Designing a minibinder for a putative transcriptional regulator from Enterobacteriaceae

A methionine, with its flexible, sulfur-bearing side chain, lay among the helices of the chosen site on this putative transcriptional regulator from Enterobacteriaceae. All structures and outcomes here were predicted by computer, and none was tested experimentally.

Target sequence: MSDHENLLLKLRQEASGYSPTQQKLGEFVLSDPARVLYLTITELARESHTSEASVTRLCRTLGCKGYNEFKMALALDIQQGQPARQAGG

Starting binder, 70 residues: SSNEKVFRIVKALLETFFKEPGSNAEEFREFFRRIMRLFRNKLSPEELEEIEKMAERFLKELERREREKQ

The binder's second helix covered that methionine, the target's M72, while its first helix stretched from the target's Q79 past Y38 toward E43. Every swap below was in the binder, and each round was compared with the best design so far, called the template.

Round 1 made V6A, K19R and F32H. V6 had touched the target's Q79, K19 had met T40 and formed a salt bridge with E43, and F32 had no steady contact. The predicted effect was positive, and this became the template. R19 kept the lysine's contacts and added a hydrogen bond to the target's Y38 backbone, while A6 hydrogen-bonded to Q79 through its own backbone. Binder K5 also reached Q79. Either new bond may have helped.

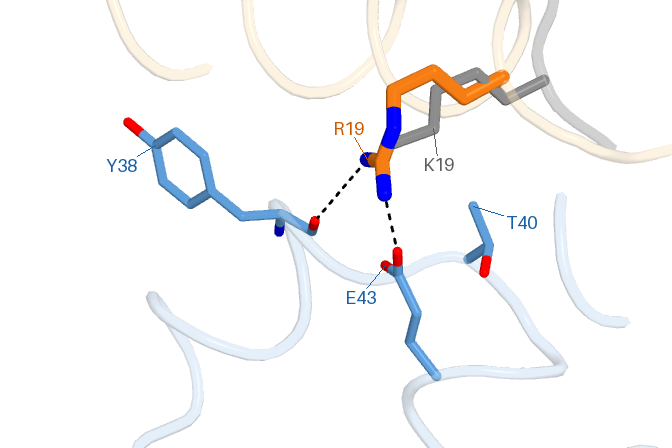
K19R with target Y38, T40 and E43, the old side chain gray, the new one orange and the target's residues blue. Throughout, dashed lines are the polar contacts of just the one model drawn; the text follows the consensus of the predictions, so the two can differ.

Round 2 tried R8E, R34Q and K42A, at positions that had grazed the target's Y38, rested on M72 and rested on Q79, respectively. The set was predicted to be tolerated, and the template stayed. Q34 still met M72, suggesting that this contact needed no charge, though the binder's hold around Q79 loosened.

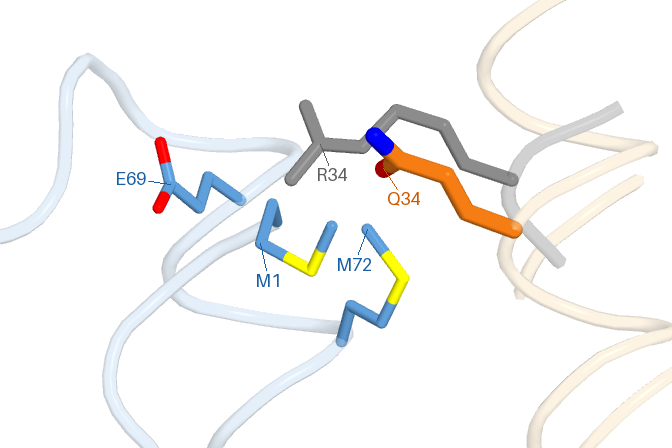
R34Q with target M1, E69 and M72.

In round 3, R8Q, R34K and L38R replaced residues lying near the target's Y38, on M72 and, in this template, on L76. The calculation showed no preference. K34 only brushed M72, but R38 still met L76, perhaps through the hydrocarbon part of its side chain.

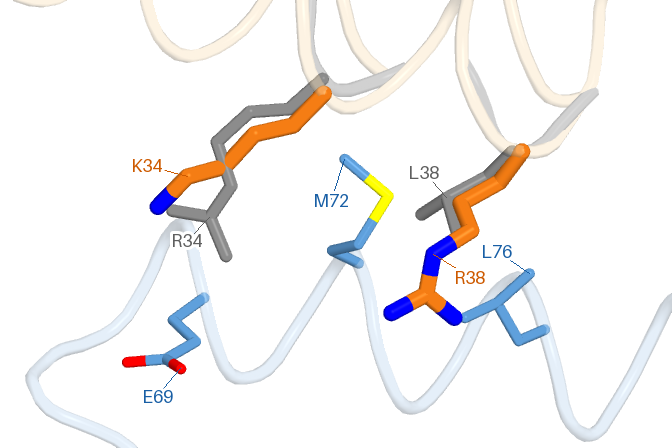
L38R and R34K with target E69, M72 and L76.

Round 4 combined R34H, I35R and F39Y. R34 had touched the target's M72, I35 had skimmed it, and F39 had covered A75, L76 and Q79. The calculation disfavored the result. H34 and R35 both met M72, but Y39 retained only Q79, and binder A6 lost its hydrogen bond. The added hydroxyl may have suited the nonpolar patch poorly.

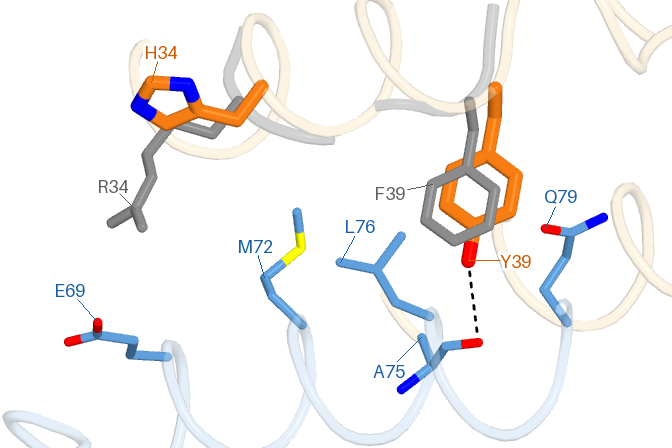
F39Y and R34H with target E69, M72, A75, L76 and Q79.

Round 5 brought R8K, F31N and L38F. R8 had grazed the target's Y38, F31 had lain across N68 and M72, and L38 against L76. The predicted effect was neutral. N31 scarcely reached N68, while F38 spanned M72 and L76, possibly making up for the ring removed.

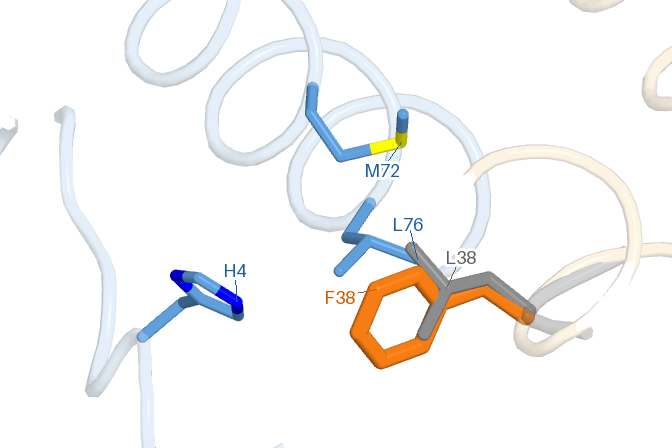
L38F with target H4, M72 and L76.

Round 6 made F17Y, R19Y and F31L. Both phenylalanines had touched the target's N68, F31 also M72, and R19 had engaged Y38, T40 and E43. This was predicted to be damaging. Y17 kept N68, but L31 only skimmed M72, and Y19 lost both the salt bridge and the backbone hydrogen bond. Removing the positive charge beside E43 was a plausible cause.

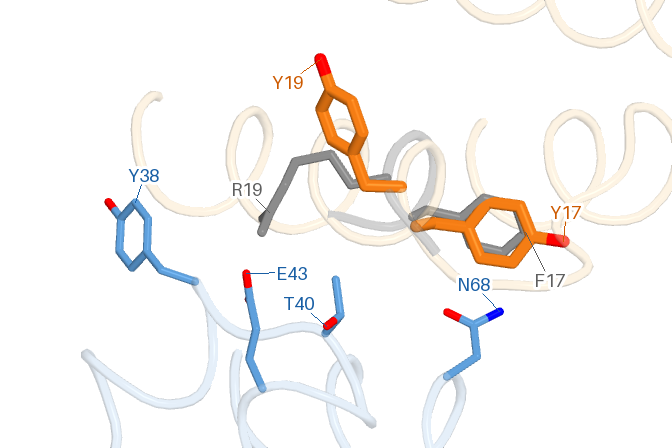
R19Y and F17Y with target Y38, T40, E43 and N68.

In round 7, N3S altered a residue with no steady contact, F31R one on the target's N68 and M72, and L38N one on L76. The swaps were predicted to be tolerated. R31 kept N68 and N38 kept L76, so neither position appeared to require a hydrophobic residue.

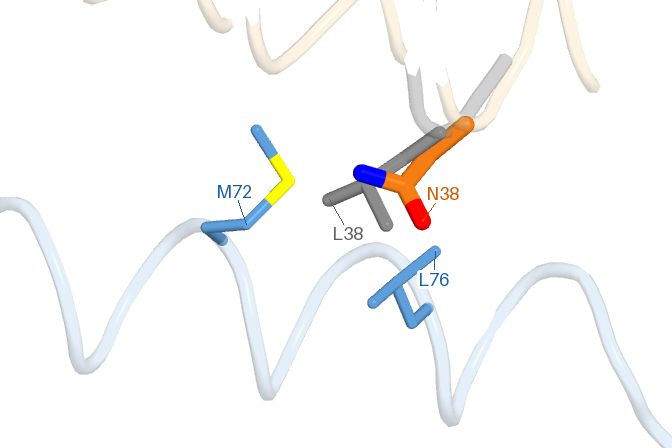
L38N with target M72 and L76.

Round 8 joined L13I, L38M and F39Y. L13 had sat against the target's K71 and A75, L38 against L76, and F39 against A75, L76 and Q79. The predicted effect was strongly negative. I13 met L37 instead of its former partners, and Y39 hydrogen-bonded to the A75 backbone but again left L76. M38 covered M72 and L76. Isoleucine's branch near the backbone may have shifted the first helix, compounding the tyrosine's effect.

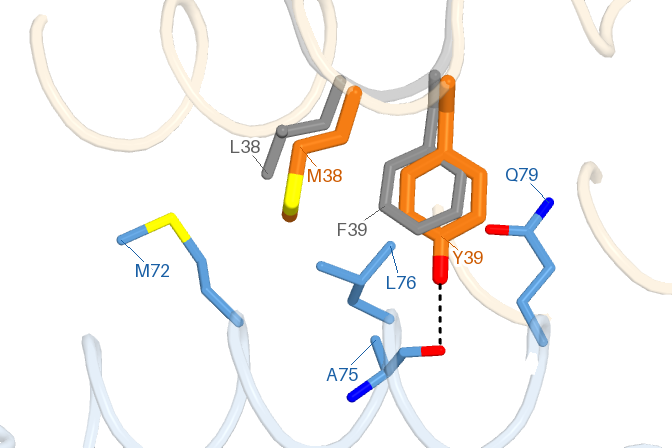
F39Y and L38M with target M72, A75, L76 and Q79.

Round 9 introduced K5Y, A12Y and T16L. K5 had touched the target's I78 and Q79, hydrogen-bonding to the I78 backbone. A12 had faced L37 and Y38, and T16 had met Y38 and L39 and hydrogen-bonded to K71. The calculation heavily disfavored the design and could not place it reliably. Crowding or lost hydrogen bonds could have been responsible, but no contacts could be read.

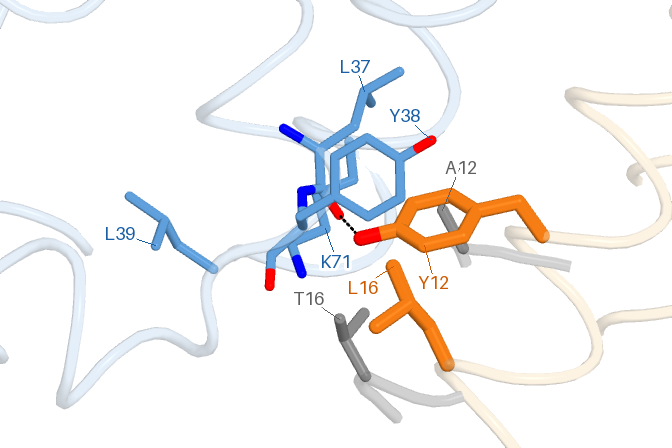
T16L and A12Y with target L37, Y38, L39 and K71.

Round 10 tested R8M, A12S and I35Y, where the old residues had grazed the target's Y38, nestled against L37 and Y38, and skimmed M72. These were predicted to be very damaging. The contacts stayed essentially the same and did not explain the drop.

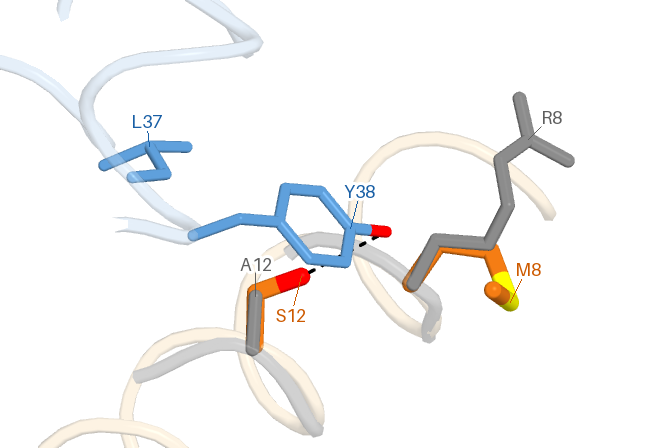
A12S and R8M with target L37 and Y38.

Round 11 made R19E, L38F and K42R. R19 had paired with the target's E43 and touched Y38 and T40, while L38 had met L76 and K42 had met Q79. The predicted effect was negative. E19 barely reached T40, R42 only brushed Q79 and Q80, and binder K5 let go of I78 and Q79. Since L38F had been tolerated in round 5, an acid facing E43 was the likelier problem.

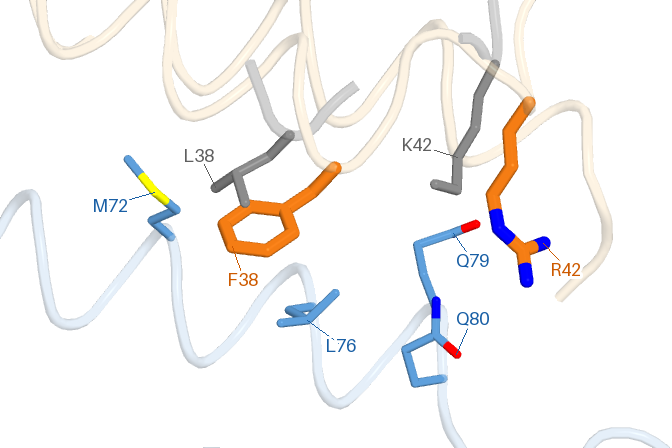
L38F and K42R with target M72, L76, Q79 and Q80.

In round 12 came K5A, I9H and A12L. K5 had held the target's I78 and Q79, I9 had lain among L37, A75, I78 and Q79, and A12 against L37 and Y38. The calculation strongly disfavored them. A5 lost the hydrogen bond, H9 left Q79, and binder L13 moved from A75 to M72. L12 kept its partners, but its bulk, or a polar histidine among hydrophobic residues, may have unseated the helix.

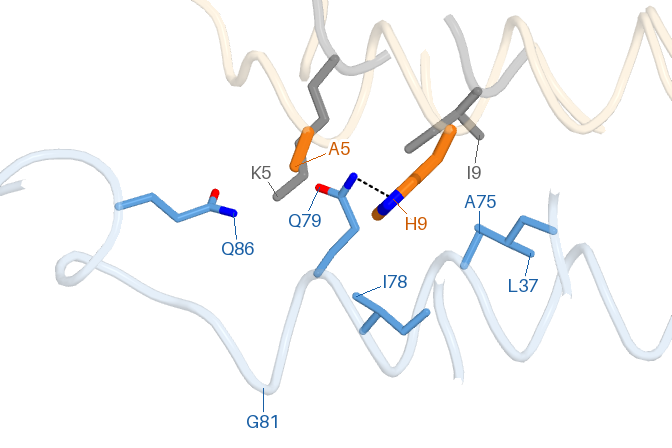
I9H and K5A with target L37, A75, I78, Q79, G81 and Q86.

Round 13 tried K5R, R34Q and P45G. K5 had bonded to the target's I78 backbone, R34 had touched M72, and P45 had no steady partner. The predicted effect was neutral. R5 preserved the hydrogen bond, as another long donor might, and Q34 stayed on M72.

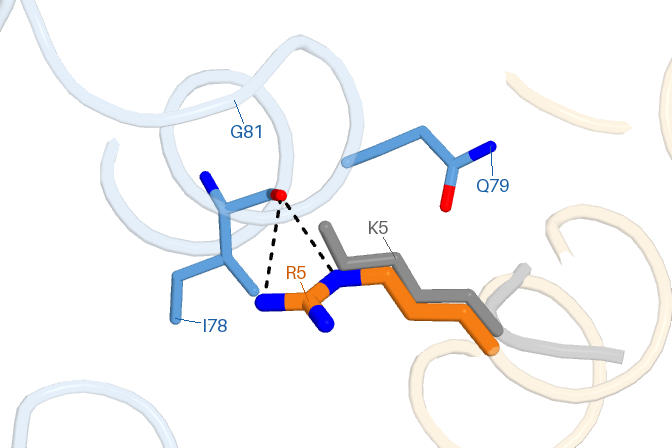
K5R with target I78, Q79 and G81.

Round 14 combined R34Q, I35A and I51L. R34 had rested on the target's M72, I35 had only grazed it, and I51, in the third helix, had no steady contact. This was predicted to be advantageous and became the template. Q34 and A35 both met M72, although binder T16 lost the target's L39. The small alanine may have let the helix settle closer, consistent with the poorer designs carrying arginine or tyrosine there, but I35A was never tested alone.

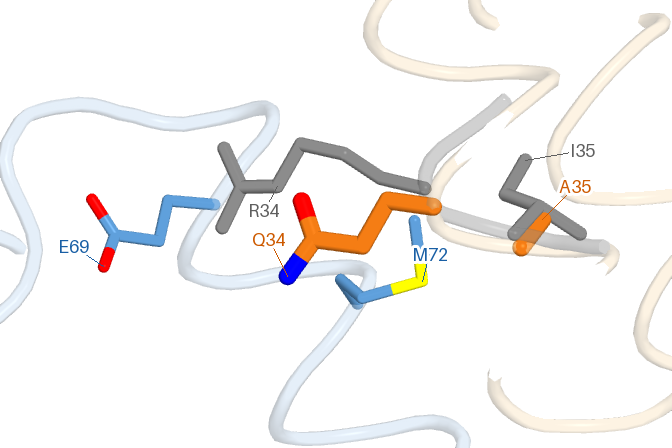
R34Q and I35A with target E69 and M72.

Round 15 made E20W, F31N and A35Y. The loop residue E20 had touched the target's T40, I41 and Y67 and hydrogen-bonded to the I41 backbone. F31 had met N68 and M72, and A35 had met M72. The predicted effect was strongly negative, with no trustworthy binding arrangement. F31N had been tolerated earlier, so suspicion fell on the bulky rings at 20 and 35.

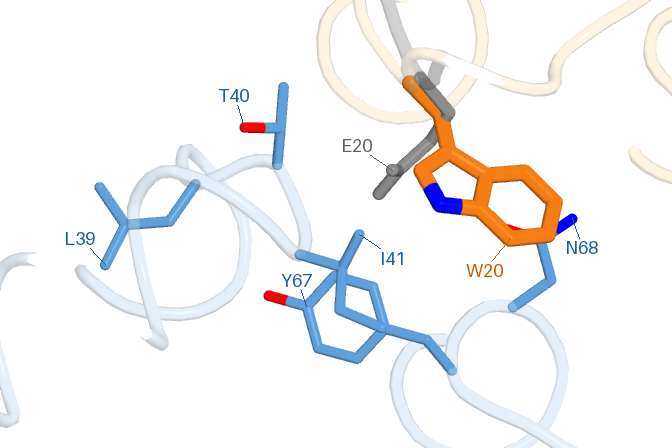
E20W with target L39, T40, I41, Y67 and N68.

Round 16 brought F17L, R19K and P21E. F17 had touched the target's N68, R19 had engaged Y38, T40 and E43, and P21 had brushed T42. The calculation rated the result about level with the template. L17 barely reached N68 and E21 had no steady partner. K19 lost the bond to Y38 but kept the salt bridge, suggesting that charge mattered more.

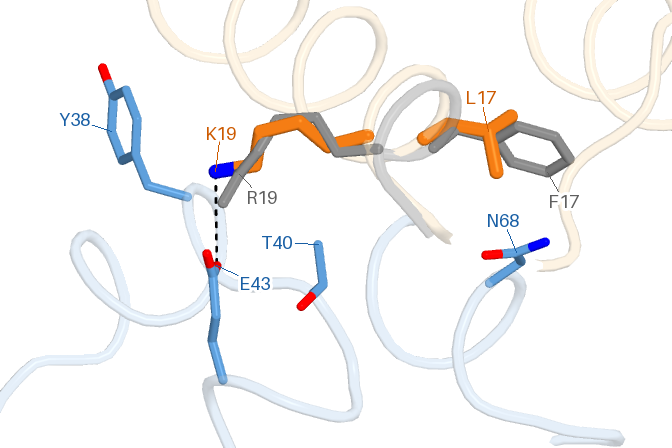
R19K and F17L with target Y38, T40, E43 and N68.

Round 17 introduced L13P, P21K and K42R. L13 had lain against the target's K71, M72 and A75, P21 near T42, and K42 on Q79. The set was predicted to be severely damaging. R42 kept Q79 and K21 made no steady contact, while P13 retained only M72. Proline probably both removed packing and distorted the helix.

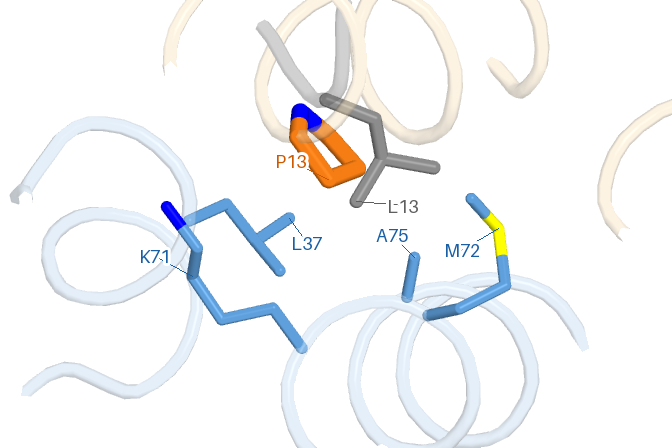
L13P with target L37, K71, M72 and A75.

Round 18 tested S2R, K5R and K42D. S2 had grazed the target's Q79, K42 had rested on it, and K5 had bonded to I78 and touched Q82. All together were predicted to be tolerated. R2 had no steady partner, R5 lost the hydrogen bond, and D42 only brushed Q79, so these peripheral contacts seemed dispensable.

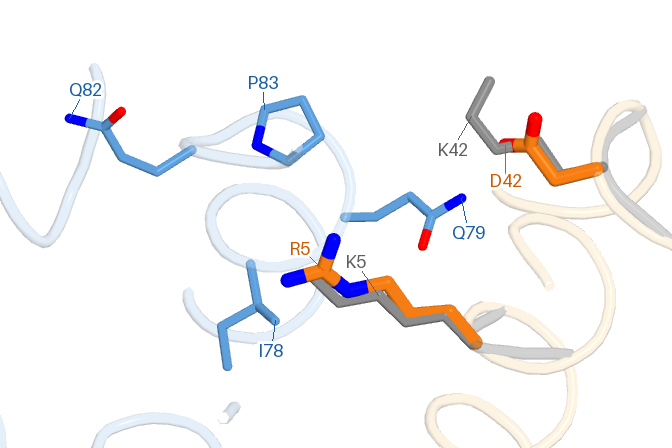
K5R and K42D with target I78, Q79, Q82 and P83.

Round 19 made Q34V, K42L and F58L, replacing a residue on the target's M72, one on Q79 and one without steady contact. The predicted effect was neutral. V34 and L42 kept those partners. Binder T16 traded Y38 and its K71 hydrogen bond for the target's L39 and T40, and binder P21 gained I41, changes that may have balanced out.

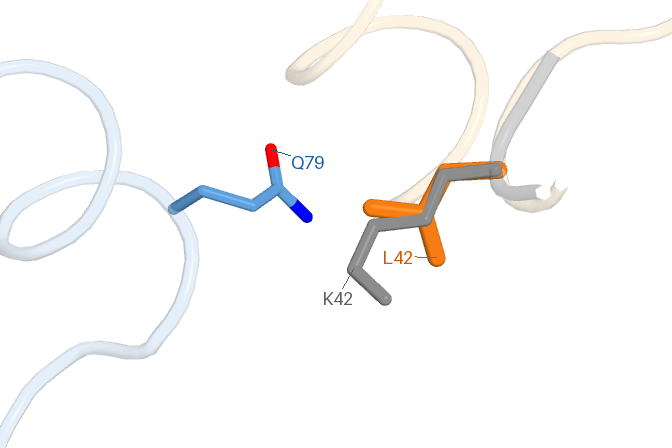
K42L with target Q79.

The best design overall was the round 14 template, carrying V6A, K19R, F32H, R34Q, I35A and I51L. The calculation favored it over the start and modelled its interface with confidence.

Its sequence: SSNEKAFRIVKALLETFFREPGSNAEEFREFHRQAMRLFRNKLSPEELEELEKMAERFLKELERREREKQ

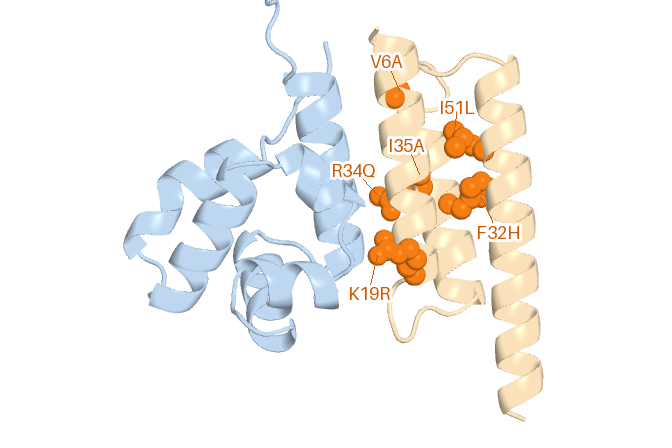
The whole final complex, with the target pale blue, the binder pale orange and side chains that differ from the start as orange spheres.

The predictions favored a hydrophobic center: binder I9, L13 and F39 over the target's L37, M72, A75, L76 and I78, with small alanines at binder positions 12 and 35 facing Y38 and M72. Beside it they favored arginine or lysine at 19 to pair with the target's E43, and the best design kept E20 bonded to the I41 backbone and T16 to K71. Binder positions 8, 31, 34, 38 and 42 accepted varied chemistry. Because swaps always came in groups, the warnings remained inferences, but the calculation disfavored designs with histidine at 9, serine or larger residues at 12, isoleucine or proline at 13, no positive charge at 19, tryptophan at 20, bulky replacements at 35, or tyrosine at 39.